A tryptophan sits just ahead of the Cys-Gly-Ser-Cys motif in our target, a thiol-disulfide isomerase/thioredoxin from Oxalobacteraceae, and an antibody Fv is modelled against it. Every structure here is computed, and every verdict on binding is a prediction drawn from a modelled interface, with nothing measured.

Target: MPVLIIDNENRPQLAQILAEDGWVVACLCAAWCGSCREYQTSFTALAHRHPDTRFVWIDIEDQADLMDDLDVDNFPTLLIQRGQIVTFLGPVELDLRLAERIFLAQHTKNPAELAADAFSTAERRKWQSNGNLVLRLQNSASKMSAE

Starting Fv: VH: EVQLVQSGPELKKPGASVKVSCKASGYTFTEGKINWVRQAPGQGLEWMGWIGTSNSKTTYADDFKGRFVFSLDTSVSTAYLQISSLKAEDTAVYYCERRRYDSNWGQGTLVTVSS VL: DIQVTQSPSSLSASVGDRVTITCITSTDKFFELNWYQQKPGKVPKLLISGASILQPGVPSRFSGSGSGTDFTLTISSLQPEDVATYYCLQITIKFSTFGQGTKVEIK

The two are predicted to dock like this:
Amino acid sequence: MPVLIIDNENRPQLAQILAEDGWVVACLCAAWCGSCREYQTSFTALAHRHPDTRFVWIDIEDQADLMDDLDVDNFPTLLIQRGQIVTFLGPVELDLRLAERIFLAQHTKNPAELAADAFSTAERRKWQSNGNLVLRLQNSASKMSAE
Amino acid sequence: EVQLVQSGPELKKPGASVKVSCKASGYTFTEGKINWVRQAPGQGLEWMGWIGTSNSKTTYADDFKGRFVFSLDTSVSTAYLQISSLKAEDTAVYYCERRRYDSNWGQGTLVTVSS
Amino acid sequence: DIQVTQSPSSLSASVGDRVTITCITSTDKFFELNWYQQKPGKVPKLLISGASILQPGVPSRFSGSGSGTDFTLTISSLQPEDVATYYCLQITIKFSTFGQGTKVEIK
Repeated sequence: MPVLIIDNENRPQLAQILAEDGWVVACLCAAWCGSCREYQTSFTALAHRHPDTRFVWIDIEDQADLMDDLDVDNFPTLLIQRGQIVTFLGPVELDLRLAERIFLAQHTKNPAELAADAFSTAERRKWQSNGNLVLRLQNSASKMSAE
Repeated sequence: EVQLVQSGPELKKPGASVKVSCKASGYTFTEGKINWVRQAPGQGLEWMGWIGTSNSKTTYADDFKGRFVFSLDTSVSTAYLQISSLKAEDTAVYYCERRRYDSNWGQGTLVTVSS
Repeated sequence: DIQVTQSPSSLSASVGDRVTITCITSTDKFFELNWYQQKPGKVPKLLISGASILQPGVPSRFSGSGSGTDFTLTISSLQPEDVATYYCLQITIKFSTFGQGTKVEIK
């Protein structure tokens, strides 16, 4: 599958995948970041190798209403989520092999293992409240509808 | 073509306020952020902070917390810098800047604060 | 508090000389480092992004290198139109910090 570049029109696609307990791998970046531009080729290659998972690209400055309070201090950053569980949130090196290892370490786990890991440390628990795309998509949609 | 067009020069007395405008064109204004940069006469560039154009979230450098306020009017694709309680040391050229894979600068606005 | 130190603060060189400007940051956290040129009376112009990526229309005599905390802008053969003040800019997700600038003049 091609990488989905998140914009205001395609957020429902992302929400639907997660609502169906699907896997999403998001790369968090900004346009001014040269490391991000270099990484985009590797991320696209990774997406091609794993067509059963939805790979998305999120510019956190263009999508600031969705992402603005996420505590990201480095680029590129991977956010890996299945359904409502954030399985990984962290910076990555510009190496396709490392990113794939991180993805497969999450993707091979069953739901009970993923849930156990999600609460295993204070940092991982913080991922669930802070990095959860389902919550962020719901909050963004609710805010627009309330008008 | 991306353009940032700033309001004209201002001459003010100490204690007054000023509002500098930065009108953007040639791109989707609500993507990214607008940076503000100060350059006092004969001095270097000084980053003041930014405003996110999709959510109006602001970040200020430490030296610019207080009297300096960034704002937007997205209906006219315009960012604003307001400086209150002007002091002589606020005399400078103020730039707006859009930074993505390139860098686009306004022409600068000279604010002069003099008795 | 992130600090960015440029050196030298000024330099004077002959046409054709190799010029080197150094930018040292107080942190090696992942970030973007850009180089800007400001000619007298003009707005700043981006020369190099990502430490080493030359912007379109910038002469090939300009180059950038470095990683971690140490970065260098090089002008391989100084030309009269290169008289300007040069700034490095460190960019993080929240903050940006300019170096103090390096004024380049012709002897």

Numbering runs sequentially along each chain. Antibody residues carry VH or VL, and residues without a prefix belong to the target.

The tryptophan is W32, and VH R99, VL E32 and VL I91 gather around it. VL I93 lies along the loop from V72 to F75. On an acidic stretch of the site, VH K33 forms a salt bridge with E61 and VH R100 forms one with D62. Each variant is built on the running best and compared with it, beginning with this design.

Assume VL F31I is introduced. Is binding expected to drop?

Prediction: No, it rises. The phenylalanine in CDR-L1 makes no steady contact with the target, whereas isoleucine packs against W32, C33, N74 and F75. A compact, branched side chain apparently fits between these two target loops better than a flat ring does. This variant becomes the running best.

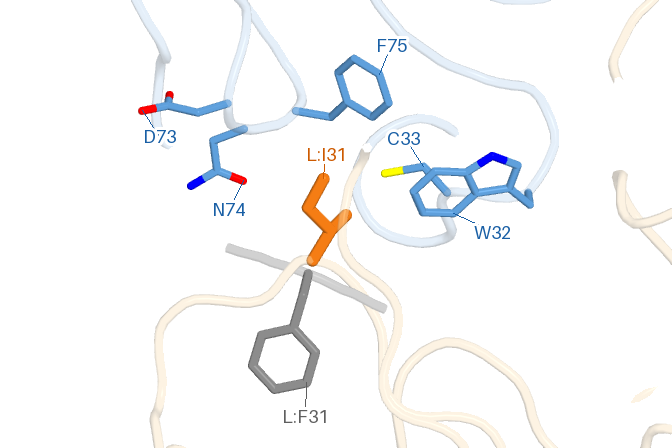
VL F31I beside W32, C33, N74 and F75, with the old side chain gray, the new one orange and target residues blue. Each close-up shows one of several predicted models, with close polar atoms joined by dashes; the discussion ignores those that don't recur across predictions.

How does binding shift if the antibody takes on VH S54L?

Prediction: It probably stays about the same. The serine in CDR-H2 only grazes E61, D62, A64 and D65. Leucine rests against D65, but a hydrocarbon has little to offer a carboxylate, which may be why the added contact earns nothing. The running best keeps serine.

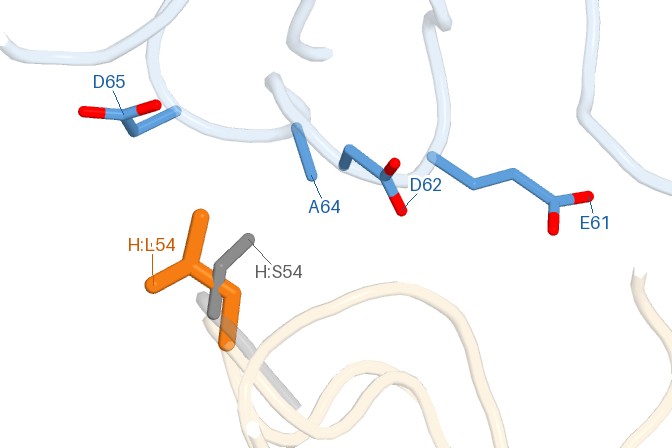
VH S54L near E61, D62, A64 and D65.

Is binding gained or reduced with VH S54E?

Prediction: Reduced. Glutamate also reaches D65, where serine hardly touches, but it brings one negative charge up against another. Since neutral leucine is tolerated here, repulsion is the likely cost. We leave this replacement behind.

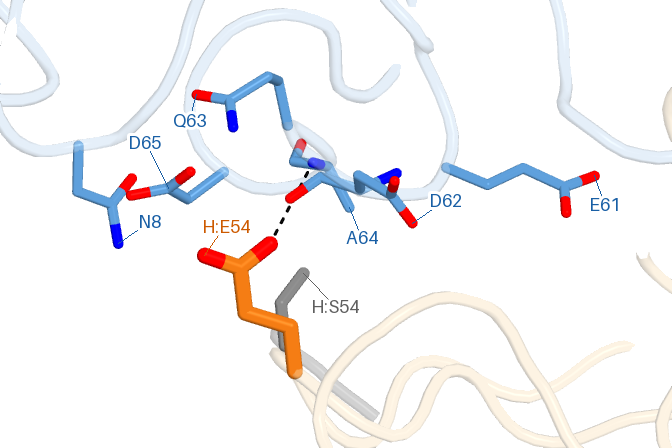
VH S54E among E61, D62, A64 and D65.

Say we engineer VH S54Y + VL E32S + VL S49D. Gain, loss, or no real change?

Prediction: A large loss. In the running best, VL E32 packs against W32 and C33 and hydrogen-bonds to the backbone of G34, while VH S54 and the framework residue VL S49 merely brush the target, the latter at R37. The variant cannot be placed reliably, so we have no new contacts to read. Shortening VL E32 is a plausible culprit, but the three replacements cannot be separated, and none is kept.

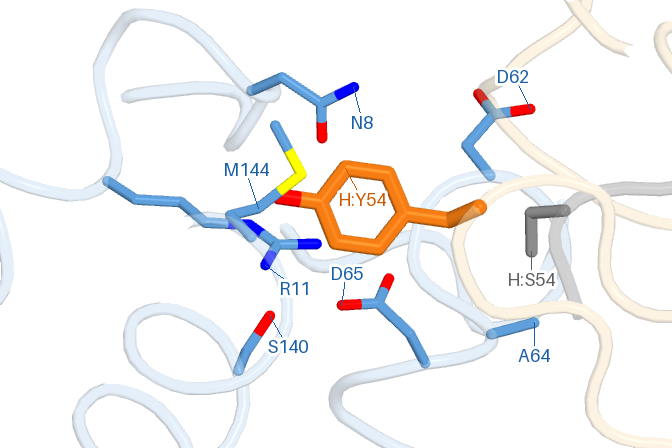
VH S54Y with N8, R11, D62, A64 and D65.

What is the binding outcome of VH Y101P + VL I31M + VL I91L?

Prediction: A reduction. In CDR-H3, proline touches A31 and gives up the tyrosine's contact with R37. Methionine at VL 31 holds W32, N74 and F75 but not C33, and leucine at VL 91 meets W32 as isoleucine does. Losing R37 or constraining the loop with proline could be responsible, though neither is tested alone. The running best stands.

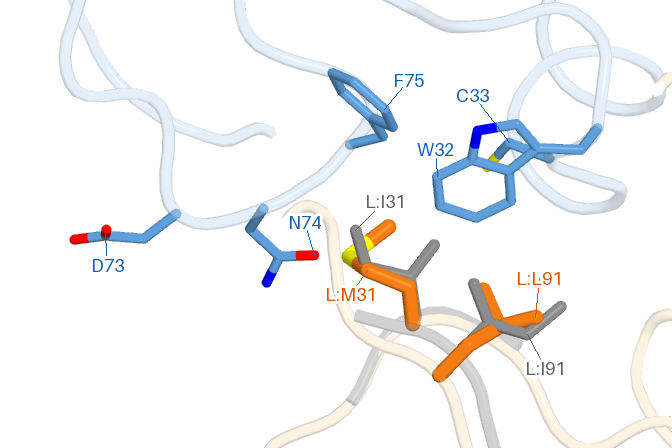
VL I31M + VL I91L near W32, C33, N74 and F75.

Should we worry that VH K57S + VL I53V + VL I93E might harm binding?

Prediction: Yes, it worsens. Serine at VH 57 cannot make the lysine's salt bridge with D68, and valine at VL 53 loses a faint touch on E38. In CDR-L3, glutamate at VL 93 hydrogen-bonds to the V72 backbone and reaches I60, but it leaves D73, N74 and F75 and comes close to the negative D71. Both changes in charge look unhelpful on so acidic a surface, and the set is dropped.

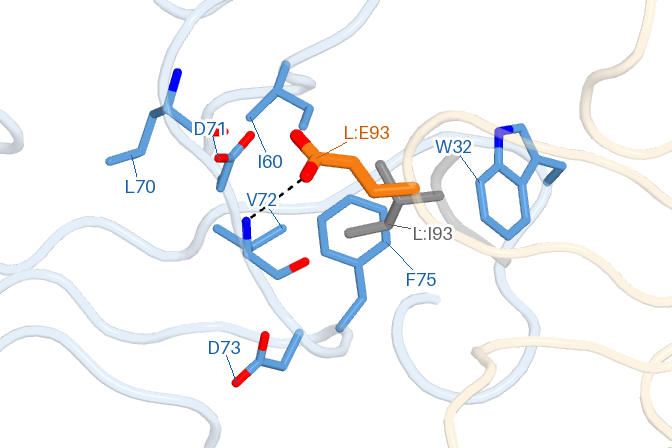
VL I93E among I60, D71, V72, D73 and F75.

Assume VH G32T is introduced. Is binding expected to drop?

Prediction: Yes, it drops. This CDR-H1 glycine hydrogen-bonds to D62 through its backbone. With threonine, that bond disappears, only a glancing contact remains, and neighboring VH E31 also stops packing against D62. The added side chain seems to spoil the loop's close approach, so glycine stays.

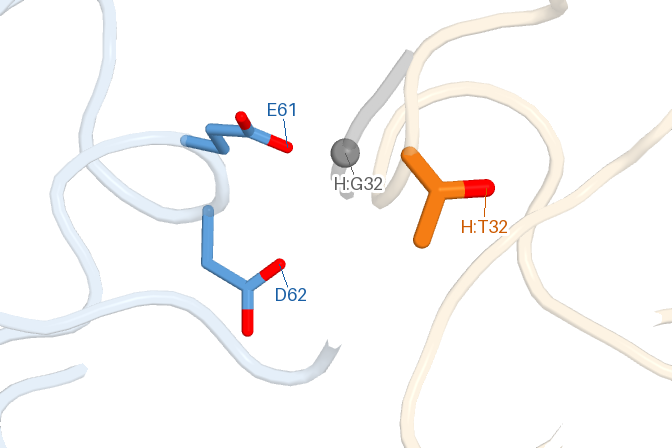
VH G32T next to E61 and D62.

How does binding shift with VH G32S?

Prediction: It likely weakens. Serine is smaller than threonine, yet the same backbone bond and the same VH E31 contact are lost. A new hydrogen bond from VL S49 to R37 does not compensate. Together, the two variants suggest that this position needs glycine's lack of a side chain or its backbone freedom, and we retain it.

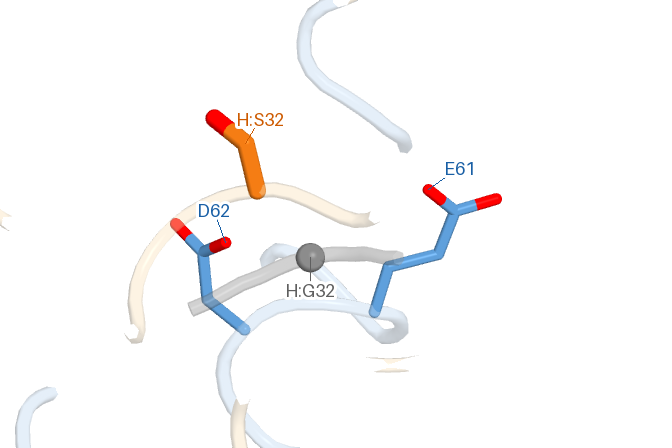
VH G32S next to E61 and D62.

Is binding gained or reduced with VH N55Y + VL E32F?

Prediction: Greatly reduced. Aromatic rings replace the asparagine resting on A64 and the glutamate bonded to the G34 backbone, and no trustworthy arrangement of the complex emerges. Phenylalanine cannot supply that hydrogen bond. Both variants that remove VL E32 fare very badly, which points to it without proving the case, because each has other replacements. The running best is unchanged.

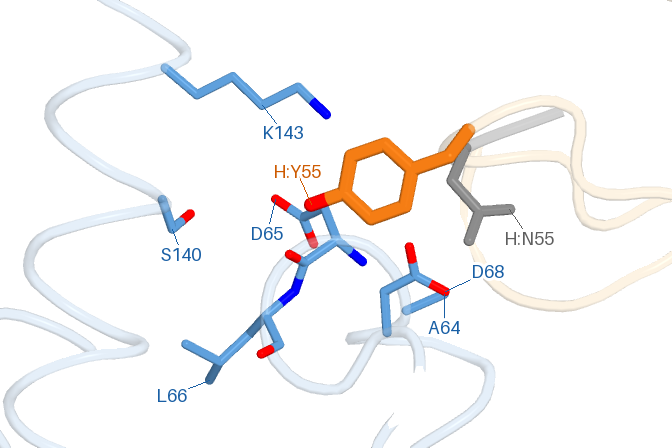
VH N55Y near A64, D65 and D68, with the variant laid onto the earlier design's pose.

Say we engineer VH Y101Q + VL I31V + VL I93L. Gain, loss, or no real change?

Prediction: No real change. Glutamine keeps the tyrosine's contact with R37 and adds a backbone-to-backbone hydrogen bond with A31. Valine at VL 31 retains W32, N74 and F75, though not C33, and leucine at VL 93 covers the same stretch from V72 to F75 as isoleucine. Largely preserved contacts fit the level result, although small gains and losses could be cancelling. Nothing is carried forward.

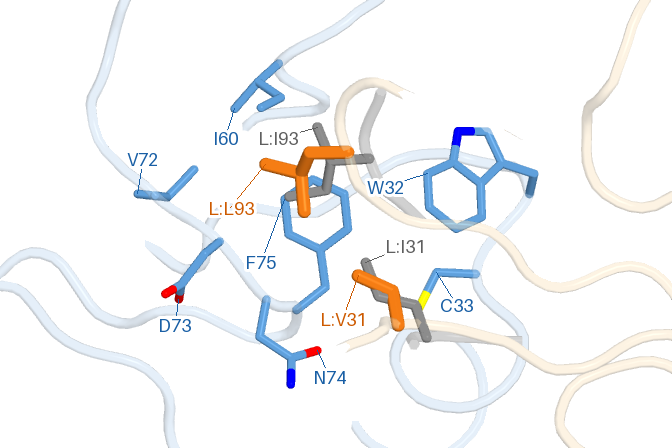
VL I93L + VL I31V along W32, V72, D73, N74 and F75.

What is the binding outcome of VH S54D + VH D102F + VL I31L?

Prediction: A large reduction. The model finds no dependable placement, so contacts cannot explain it. Aspartate at VH 54 may repeat the repulsion inferred for glutamate, and leucine may fit beside W32 and F75 less well than isoleucine. VH D102 has no steady target contact to lose, though replacing it could reshape CDR-H3. All three are set aside.

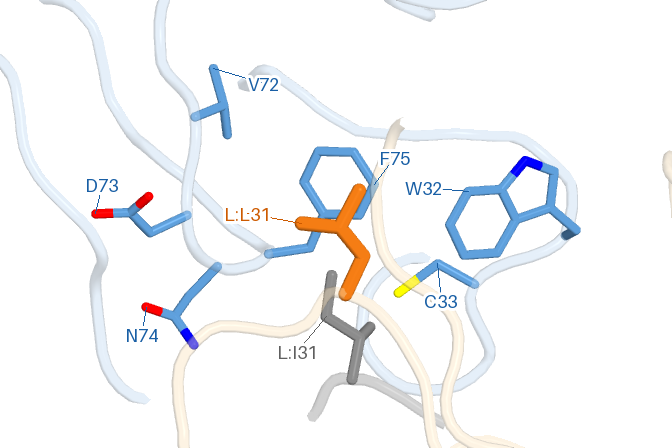
VL I31L with W32, C33, N74 and F75.

Should we worry that VL I93F might harm binding?

Prediction: Yes, it worsens sharply. Phenylalanine keeps V72 and F75 and reaches I60, but lets go of D73 and N74. A variant with leucine here holds level, so being hydrophobic is evidently not enough, and the ring is probably too bulky or rigid to follow this loop. Isoleucine remains.

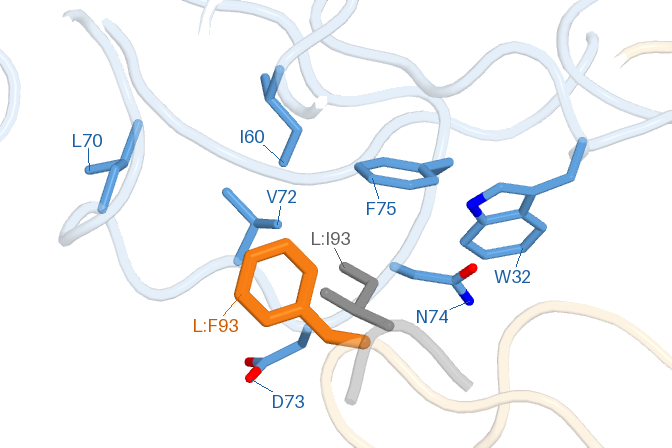
VL I93F among I60, V72, D73, N74 and F75.

Assume VH E31D + VH Y101E is introduced. Is binding expected to drop?

Prediction: No, it rises. Aspartate at VH 31, like glutamate, packs against D62 with their negative charges close together. Glutamate at VH 101 packs against R37, as tyrosine does. An acid beside that arginine is chemically attractive, but no salt bridge is modelled, and the unchanged contacts do not tell us which replacement helps. Both enter the running best.

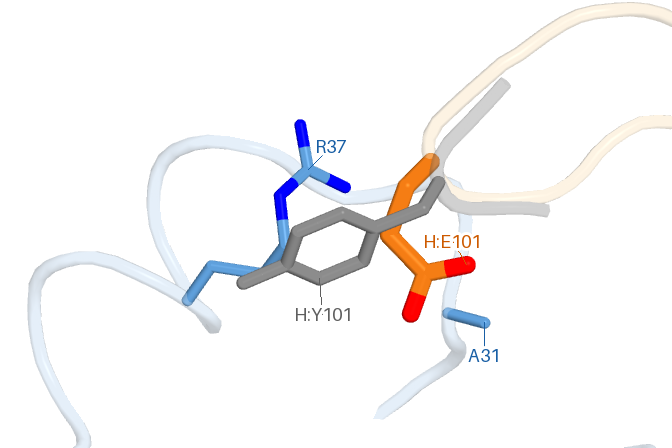
VH Y101E beside A31 and R37.

How does binding shift with VH D31N + VH S54R + VL I31T?

Prediction: It probably strengthens. Asparagine at VH 31 keeps the contact with D62 and removes the like-charge pairing. Where serine only skims the surface, arginine at VH 54 packs against A64 and D65, forms a salt bridge with D65, and hydrogen-bonds to N8 and the D62 backbone, although it also approaches the positive R11.

Threonine at VL 31 keeps isoleucine's branched shape and its packing on W32 and F75, and adds a hydrogen bond to N74. The backbone of VL F30 now bonds to N74 too. Each replacement makes chemical sense, but the credit belongs to the set, and all three are kept.

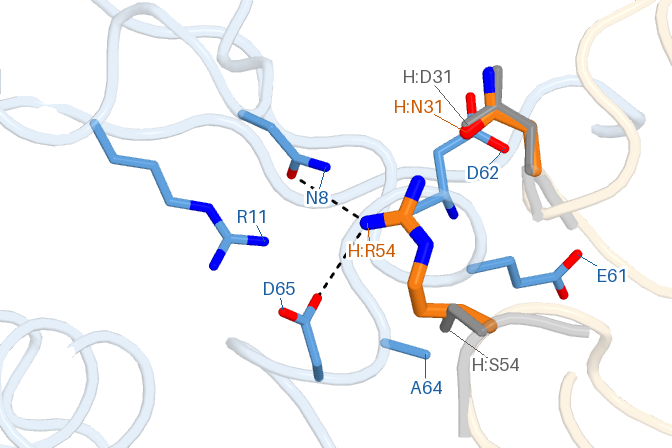
VH S54R + VH D31N facing N8, R11, D62, A64 and D65.

This variant is the overall best. It differs from the start by VH E31N + VH S54R + VH Y101E + VL F31T, has a confidently modelled interface, and is predicted to bind far better.

Final Fv: VH: EVQLVQSGPELKKPGASVKVSCKASGYTFTNGKINWVRQAPGQGLEWMGWIGTRNSKTTYADDFKGRFVFSLDTSVSTAYLQISSLKAEDTAVYYCERRREDSNWGQGTLVTVSS VL: DIQVTQSPSSLSASVGDRVTITCITSTDKFTELNWYQQKPGKVPKLLISGASILQPGVPSRFSGSGSGTDFTLTISSLQPEDVATYYCLQITIKFSTFGQGTKVEIK

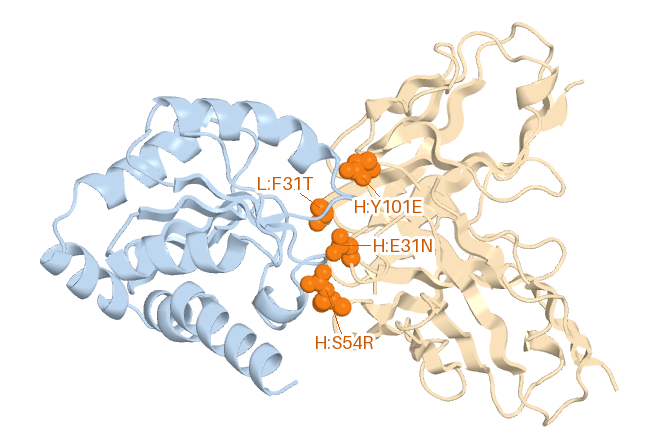
The final complex, with the target pale blue, the Fv pale orange and side chains that differ from the start as orange spheres.

So what does this target want from a binder? Around W32 and the loop from V72 to F75, the predictions favor compact side chains: isoleucine or threonine at VL 31, and isoleucine or perhaps leucine at VL 93, with phenylalanine avoided at both. VH R99, VL I91 and VL E32 complete the packing on W32, and the last also bonds to the G34 backbone. Near R37, the favored design has glutamate at VH 101.

Across E61, D62, D65 and D68, the predictions favor positive partners, supplied by VH K33, VH R100, VH R54 and VH K57, with neutral asparagine at VH 31. They argue against an acid at VH 54 and against adding even a small side chain at VH G32, whose backbone bonds directly to D62.